Researcher: The target is a bacterial N-acetyltransferase with this sequence: MQFTTTRLRLDVLCETDADALFHYRSDPSVARYQGWCPNSRDEALDFIRSQQQISLDIPDSWLQLAIRLPDGTLIGDLGLHLPPDVQGSYEFGITVAPAYQGKGYAREAAQALLDFLFHTLGARRVHASIDPRNVASAALLRSLGMRQEAHFCESLNVRGEWVDDAIFALLAREWPTADARG

The starting design is a 73-residue minibinder: MSDYEEFLVDEEFAEEMFEFIDKNAKNPFAYDSALRRLGSFKRSGKRYTRREFYERFKNLMKDSRDLEDFLNR

Co-folded model of the target and the binder:
Amino acid sequence: MQFTTTRLRLDVLCETDADALFHYRSDPSVARYQGWCPNSRDEALDFIRSQQQISLDIPDSWLQLAIRLPDGTLIGDLGLHLPPDVQGSYEFGITVAPAYQGKGYAREAAQALLDFLFHTLGARRVHASIDPRNVASAALLRSLGMRQEAHFCESLNVRGEWVDDAIFALLAREWPTADARG
Amino acid sequence: MSDYEEFLVDEEFAEEMFEFIDKNAKNPFAYDSALRRLGSFKRSGKRYTRREFYERFKNLMKDSRDLEDFLNR
Repeated sequence: MQFTTTRLRLDVLCETDADALFHYRSDPSVARYQGWCPNSRDEALDFIRSQQQISLDIPDSWLQLAIRLPDGTLIGDLGLHLPPDVQGSYEFGITVAPAYQGKGYAREAAQALLDFLFHTLGARRVHASIDPRNVASAALLRSLGMRQEAHFCESLNVRGEWVDDAIFALLAREWPTADARG
Repeated sequence: MSDYEEFLVDEEFAEEMFEFIDKNAKNPFAYDSALRRLGSFKRSGKRYTRREFYERFKNLMKDSRDLEDFLNR
């Protein structure tokens, strides 16, 4: 699975990504609202190797794509929950390294994934869960046209902390055709 | 018989299941998926049979037999 955008290439993580993946995923500002924070470069490498065995028919798998600049620089990753947990309803997540935030890269990558989900996979609905304290992620999801549909107070225990869970969603009929965006 | 008995995912069950997930999740992303799914089950207020719950979580755990044992305790 591979996508190209105006400024980005989305493709498979490879073993040479291990240092960069470890660096941004272990950054406290990134890890603050994430369930996964690798403790070493080897843990990031093990994750990358596991991604090379992902198949679309493995229940409850997450496929993580690299987000790259044209020169191959890894600037983040984008996850898709495969197969969907409900018929035609998909979940995604996105992480961009701090040095590359605020440049529209997350939105651009997410648009490409949403195009694939709605136009290629025929998704009926797409959703994302975030900690509502992550205002940058909420702003990103709203910028994609997603609607906050729920806010659950202290509904999840993440690494010993009871945290809130906010759900954003988008329906197929709300997502423009590829022609309309160009 | 136990396959027909329904239970509610209440606070006590959710706390015990969180501890189980922390120790038994297949990998970090399965861990995240399991936590969110458990939260959704608790919020739904729906009653589940042990079989239904097992089927929804078995693929997220390192060993589904440990999940089965947990549910039958």

Modeller: All structures and outcomes here are computed rather than measured, with each effect drawn from a comparison of predicted interfaces.

Researcher: What does D69E do, in the binder's fourth helix?

Modeller: It gives a predicted gain. Glutamate keeps the negative charge and reaches slightly farther, but neither side chain stays in touch with the target, so the contacts don't explain the result. This mutant becomes the parent, the best design so far and the base for further changes.

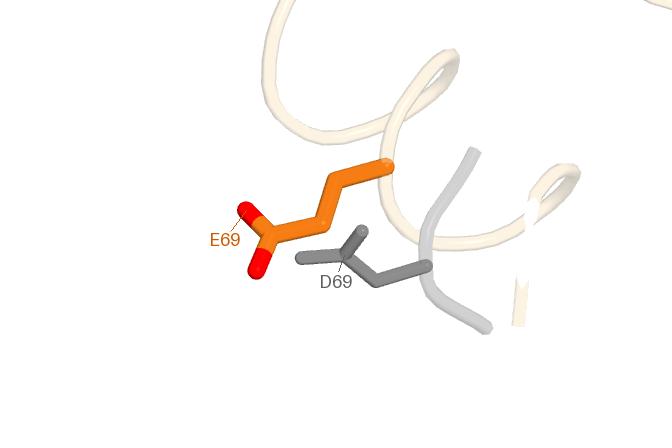
Binder change D69E, with the old side chain gray and the new one orange; target residues, blue in the close-ups, are too distant to appear here. The close-ups each come from a single predicted structure, whose polar contacts are dashed; the text counts only contacts that most of the models share.

Researcher: How about F29Y, in the loop before helix 2, with R51E in helix 3?

Modeller: That mutant ranks lower. The parent's F29 nestles among target W36, F47, W62 and Q64, a largely aromatic pocket. Tyrosine gains a hydrogen bond to target Q64 but loses contact with W36. Binder position 51 has no lasting contact either way, so I suspect the tyrosine, though this pair cannot separate the effects.

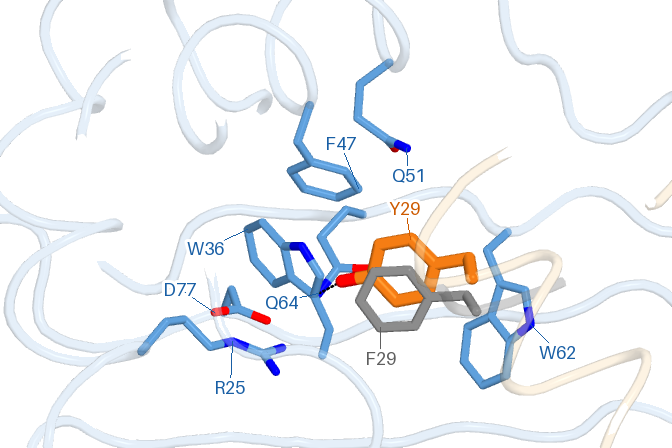
Binder change F29Y among target R25, W36, F47, W62 and Q64.

Researcher: What if P28W in that loop joins R36H and R37M in helix 2 and N59K in helix 3?

Modeller: The predicted loss is large, and the mutant cannot be placed reliably on the target. In the parent, P28 rests on target W36 and N59 on target D60, while binder R36 and R37 form salt bridges with target D165 and D60, respectively. Mostly neutral histidine and uncharged methionine are poor replacements for those arginines, which may explain part of the loss.

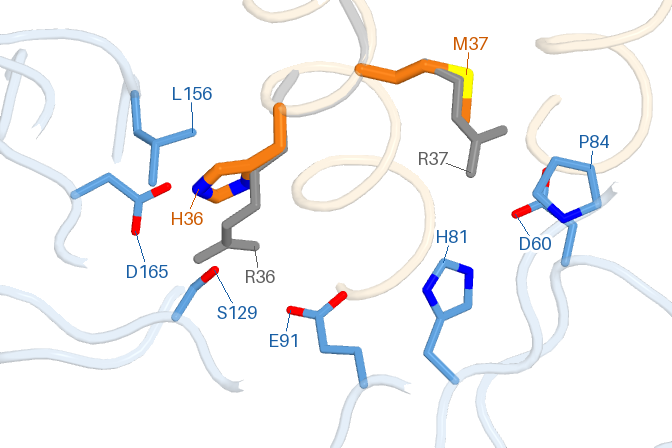
Binder changes R36H and R37M, laid onto the parent's pose near target D60, S129, L156 and D165.

Researcher: And N59K with just D32N, in helix 2?

Modeller: It is predicted to bind worse. Binder residue 32 only grazes target G35, whether as aspartate or asparagine. At binder position 59, lysine lies against target P59, whereas asparagine meets D60. A positive charge near that acid might seem attractive, but no salt bridge appears. Either change could be responsible.

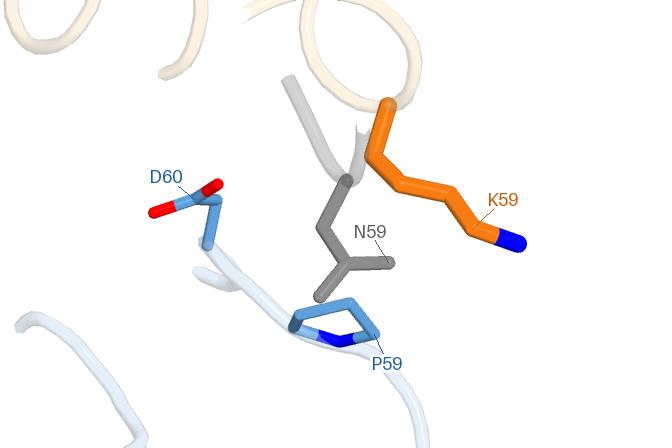
Binder change N59K beside target P59 and D60.

Researcher: Suppose helix 2 takes S33V, L35W, R36M and R37N together.

Modeller: That ranks far lower, with no dependable binding arrangement. The parent's S33 hydrogen-bonds to target W62, and valine has no hydroxyl to offer. The arginines that pair with target D165 and D60 also go, and a bulky tryptophan arrives where binder L35 brushes target L156 and N157. Any of these could contribute.

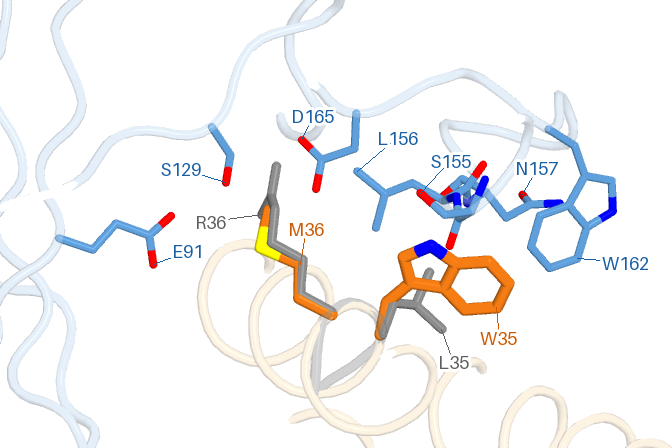
Binder changes R36M and L35W, overlaid on the parent's pose with target S129, L156, N157, W162 and D165.

Researcher: What happens with N59D alone?

Modeller: It brings a large predicted loss, and the binder's position becomes uncertain. Aspartate is about the size of asparagine but carries a negative charge. Since the parent's N59 sits against target D60, repulsion between the acids is a reasonable inference. The earlier lysine mutant gives no evidence that the opposite charge helps, however.

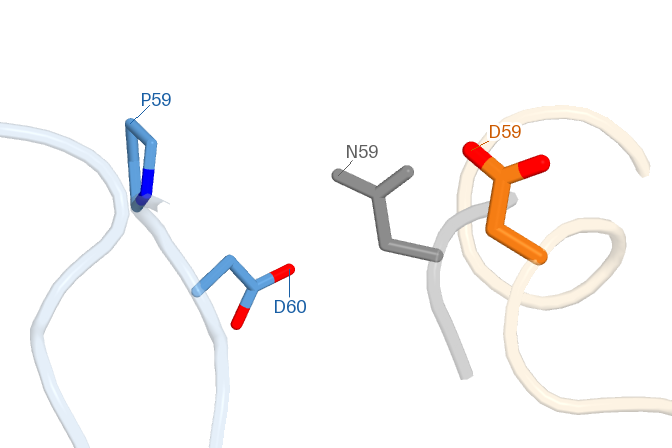
Binder change N59D next to target P59 and D60.

Researcher: How does the combination of F29I, S33Y, R36Y and R37S fare?

Modeller: It is predicted to bind far worse, and its own contacts can't be read with confidence. Judging from the parent, isoleucine removes the flat ring from the target's aromatic pocket, and tyrosine may crowd the spot where a small serine meets target W62. Neither arginine replacement can form a salt bridge. The individual costs remain unknown.

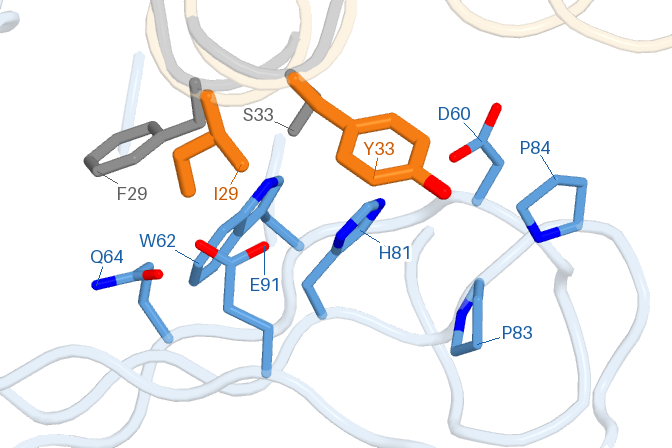
Binder changes F29I and S33Y, superimposed on the parent's pose near target D60, W62, Q64 and H81.

Researcher: What about F18D in helix 1, along with F29L, S33V and, in helix 3, L60M?

Modeller: This mutant ranks far lower and finds no convincing fit. The parent's F18 lies against target N157 and W162, where a short, charged aspartate would cover the surface poorly. The changes also remove the ring at binder position 29 and the hydroxyl at 33, and replace the leucine touching target D60. Binder R36 and R37 remain, so they appear insufficient to hold the complex by themselves.

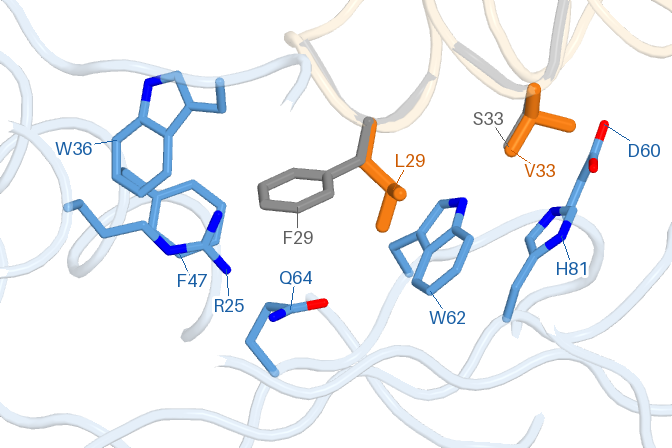
Binder changes F29L and S33V, set on the parent's pose among target W36, F47, W62 and Q64.

Researcher: And F29R, L35F, R37Y and L60Y?

Modeller: A large predicted loss follows, without a trustworthy placement. Arginine brings a charge to the position that fills the target's aromatic pocket. Tyrosines replace binder R37 and L60, both neighbours of target D60, giving up that salt bridge, and phenylalanine adds bulk near target L156. These are plausible costs, but none is isolated.

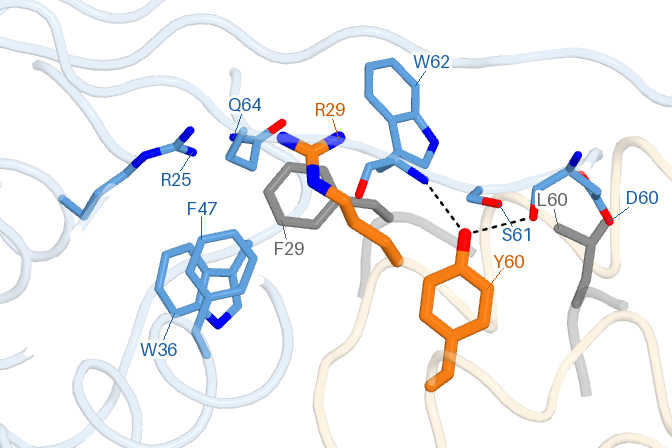
Binder changes F29R and L60Y with target W36, F47, D60, W62 and Q64.

Researcher: What if the changes are limited to F29N and S33A?

Modeller: The mutant is predicted to bind far worse, and how it would dock is unclear. In the parent, both residues engage target W62, F29 through its ring and S33 through a hydrogen bond. Asparagine offers much less nonpolar surface, and alanine lacks the hydroxyl. That suggests this patch is an anchor, without showing which residue matters more.

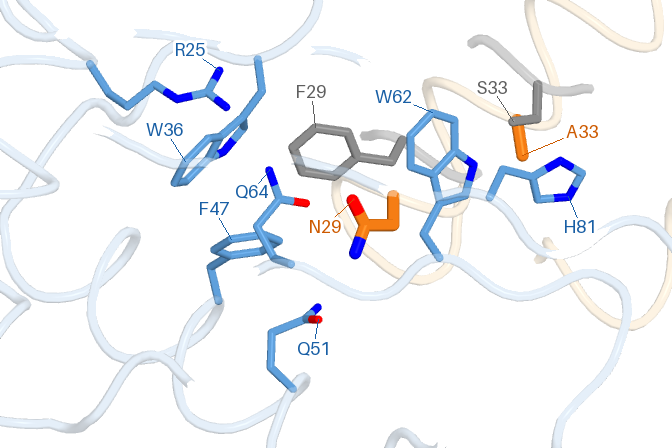
Binder changes F29N and S33A near target W36, F47, W62 and H81.

Researcher: What do A30I and G39A do, both in helix 2?

Modeller: They produce a large predicted gain. Binder A30 only skims target W62, whereas isoleucine settles against it. Alanine at binder position 39 makes light contact with target S155 and L156, where glycine has no steady partner. Elsewhere, binder F29 adds contact with target R25 and a backbone hydrogen bond to W62, and binder R36 now fits closely against its salt-bridge partner, D165.

Isoleucine may fill spare space while alanine steadies the helix, but the credit belongs to the pair. Both join D69E in the new parent.

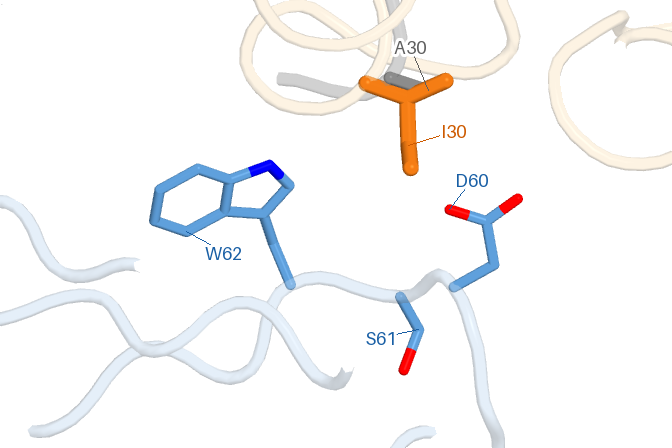
Binder change A30I beside target D60, S61 and W62.

Researcher: From that parent, what comes of F29T, R36H, R37T and A39Y?

Modeller: The mutant ranks far lower, with its placement unresolved. Threonine is probably too small to span the pocket around binder F29, and the arginines serving target D165 and D60 are gone again. Tyrosine may also be too large beside target S155 and L156. Keeping binder I30 doesn't rescue this combination.

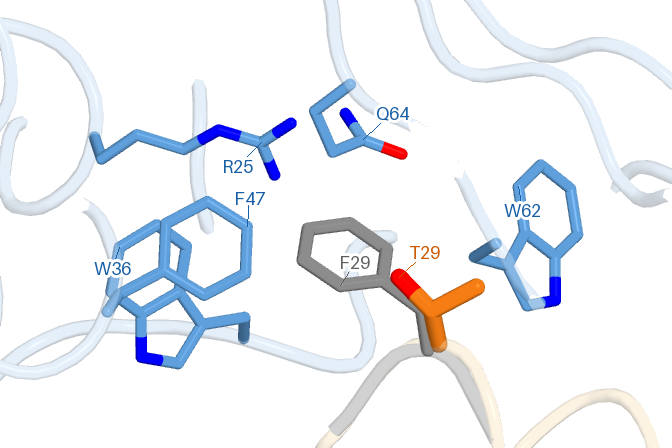
Binder change F29T, laid onto the parent's pose among target R25, W36, F47, W62 and Q64.

Researcher: Does S64A, in helix 4, make a difference?

Modeller: It ranks about the same. Neither serine nor alanine holds a contact with the target, consistent with a hydroxyl that the interface doesn't use. The parent keeps S64.

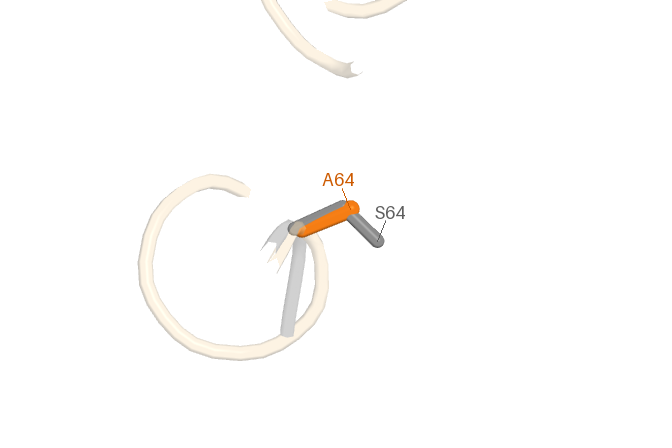
Binder change S64A, with no target residue near enough to draw.

Researcher: How about F13L in helix 1 with S40A in helix 2?

Modeller: That is a predicted loss. Neither position has a persistent target contact before or after, so the contacts offer no explanation. Removing a ring and a hydroxyl might alter how the binder's own helices fit together, but that is conjecture.

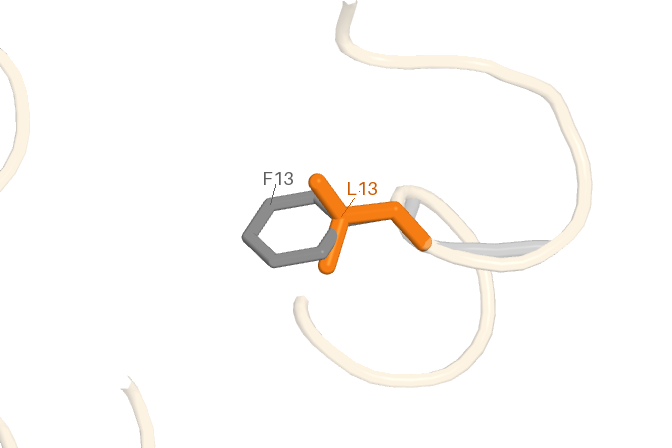
Binder change F13L, with no target residue within drawing range.

Researcher: What does F29Y do by itself in this parent?

Modeller: It is predicted to bind worse. Tyrosine makes hydrogen bonds to target R25 and D77 and still touches R25, W36, F47 and Q64. However, it loses both the close fit against target W62 and the backbone hydrogen bond to it. In both tyrosine mutants, polar bonds are gained while an aromatic neighbour is lost, suggesting that the hydroxyl draws the ring away from its best seat. Phenylalanine stays.

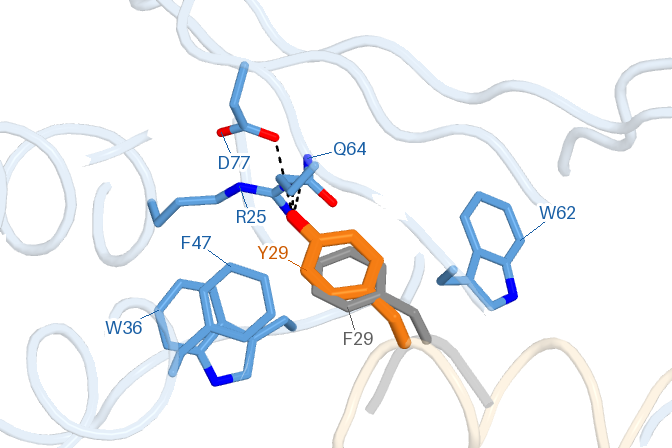
Binder change F29Y surrounded by target R25, W36, F47, W62, Q64 and D77.

Researcher: And F18R together with L35A?

Modeller: The predicted loss is large. The parent's F18 covers target L156, N157 and W162, while arginine keeps only W162. Binder L35 leans on target V158, but alanine merely brushes L156. Binder Y31 also loses its hydrogen bond to the backbone of target R159, and binder R36 sits less snugly against target D165. I infer that the two hydrophobic side chains jointly help seat the binder on these target strands.

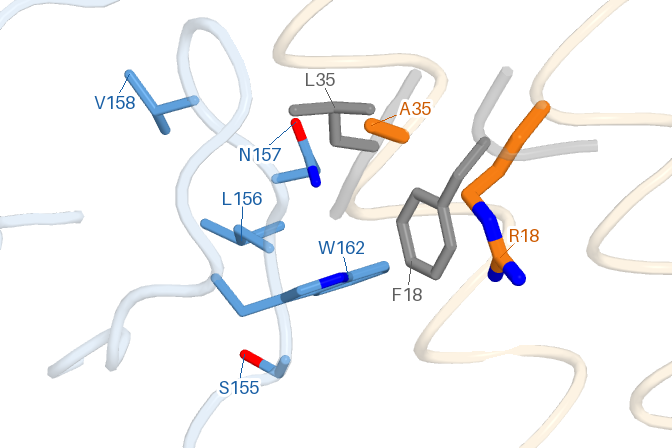
Binder changes F18R and L35A facing target S155, L156, N157, V158 and W162.

Researcher: What about Y4D and M61I in loops, E16R in helix 1 and D32L in helix 2?

Modeller: This mutant ranks higher, and all four changes carry forward. Binder D32 hardly reaches target G35, whereas leucine rests against both G35 and V158, surfaces suited to a nonpolar side chain. Binder I30 loses target W62 and gains H81, and binder N59 picks up target P59. The other changed positions have no steady target contact, making D32L the likeliest contributor, though it is never tested alone.

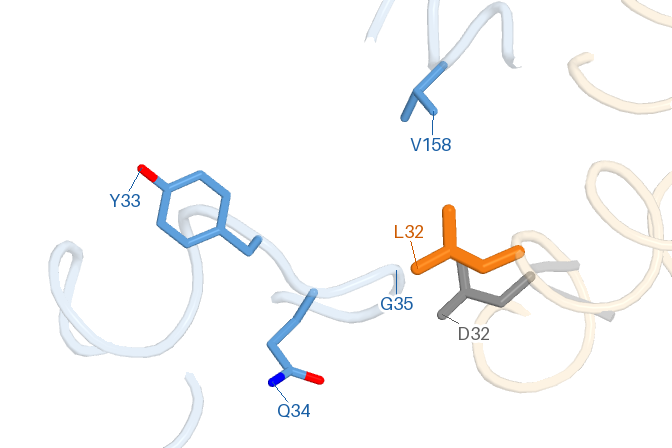
Binder change D32L near target Y33, Q34, G35 and V158.

Researcher: What is the effect of E15A, in helix 1?

Modeller: Predicted binding is essentially unchanged. Binder E15 lies against target W162, and alanine gives up that contact, so it seems to contribute little. The parent retains E15.

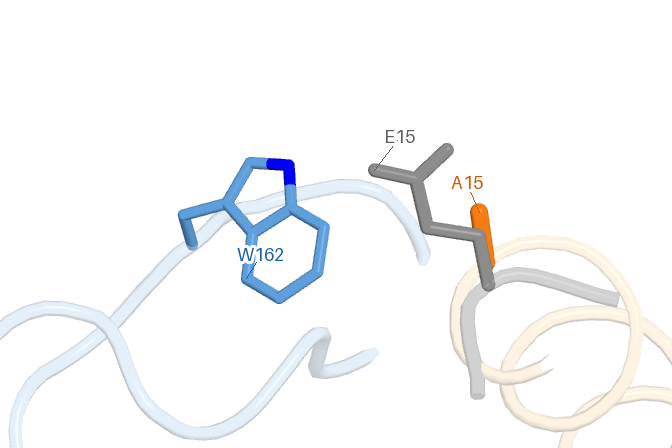
Binder change E15A beside target W162.

Researcher: Which design is best overall?

Modeller: The current parent, carrying Y4D, E16R, A30I, D32L, G39A, M61I and D69E. It is predicted to bind far better than the starting design, and its interface is modelled with confidence. Its sequence is: MSDDEEFLVDEEFAERMFEFIDKNAKNPFIYLSALRRLASFKRSGKRYTRREFYERFKNLIKDSRDLEEFLNR

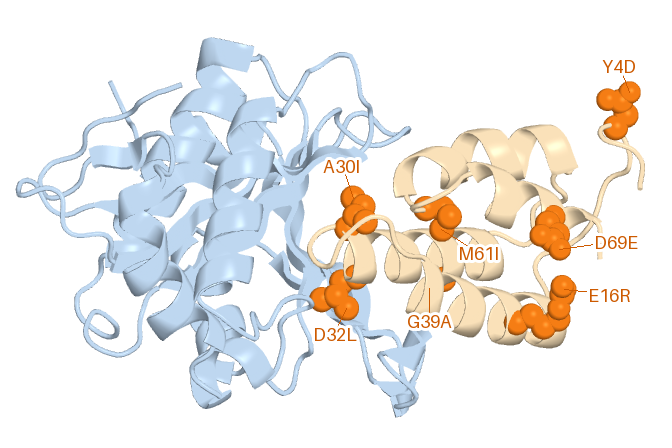
The whole final complex, with the target pale blue, the binder pale orange and the side chains that differ from the start as orange spheres.

Researcher: So what does this target want from a binder?

Modeller: The predictions favor phenylalanine at binder position 29, in the pocket formed by target R25, W36, F47, W62 and Q64, and a small hydrogen-bonding serine at 33 facing target W62. They favor arginines at binder positions 36 and 37, opposite target D165 and D60, although the evidence for these and the serine comes only from combined changes.

Around that core, they favor hydrophobic side chains: binder F18 against target L156, N157 and W162, binder L32 and L35 against target V158, and binder I30 beside target D60 and H81, together with a small alanine at 39. Neutral asparagine suits binder position 59, by target P59 and D60.

They disfavor an acid at binder position 59, tyrosine at 29 despite its new hydrogen bonds, giving up F18 and L35 together, and replacing several core residues at once.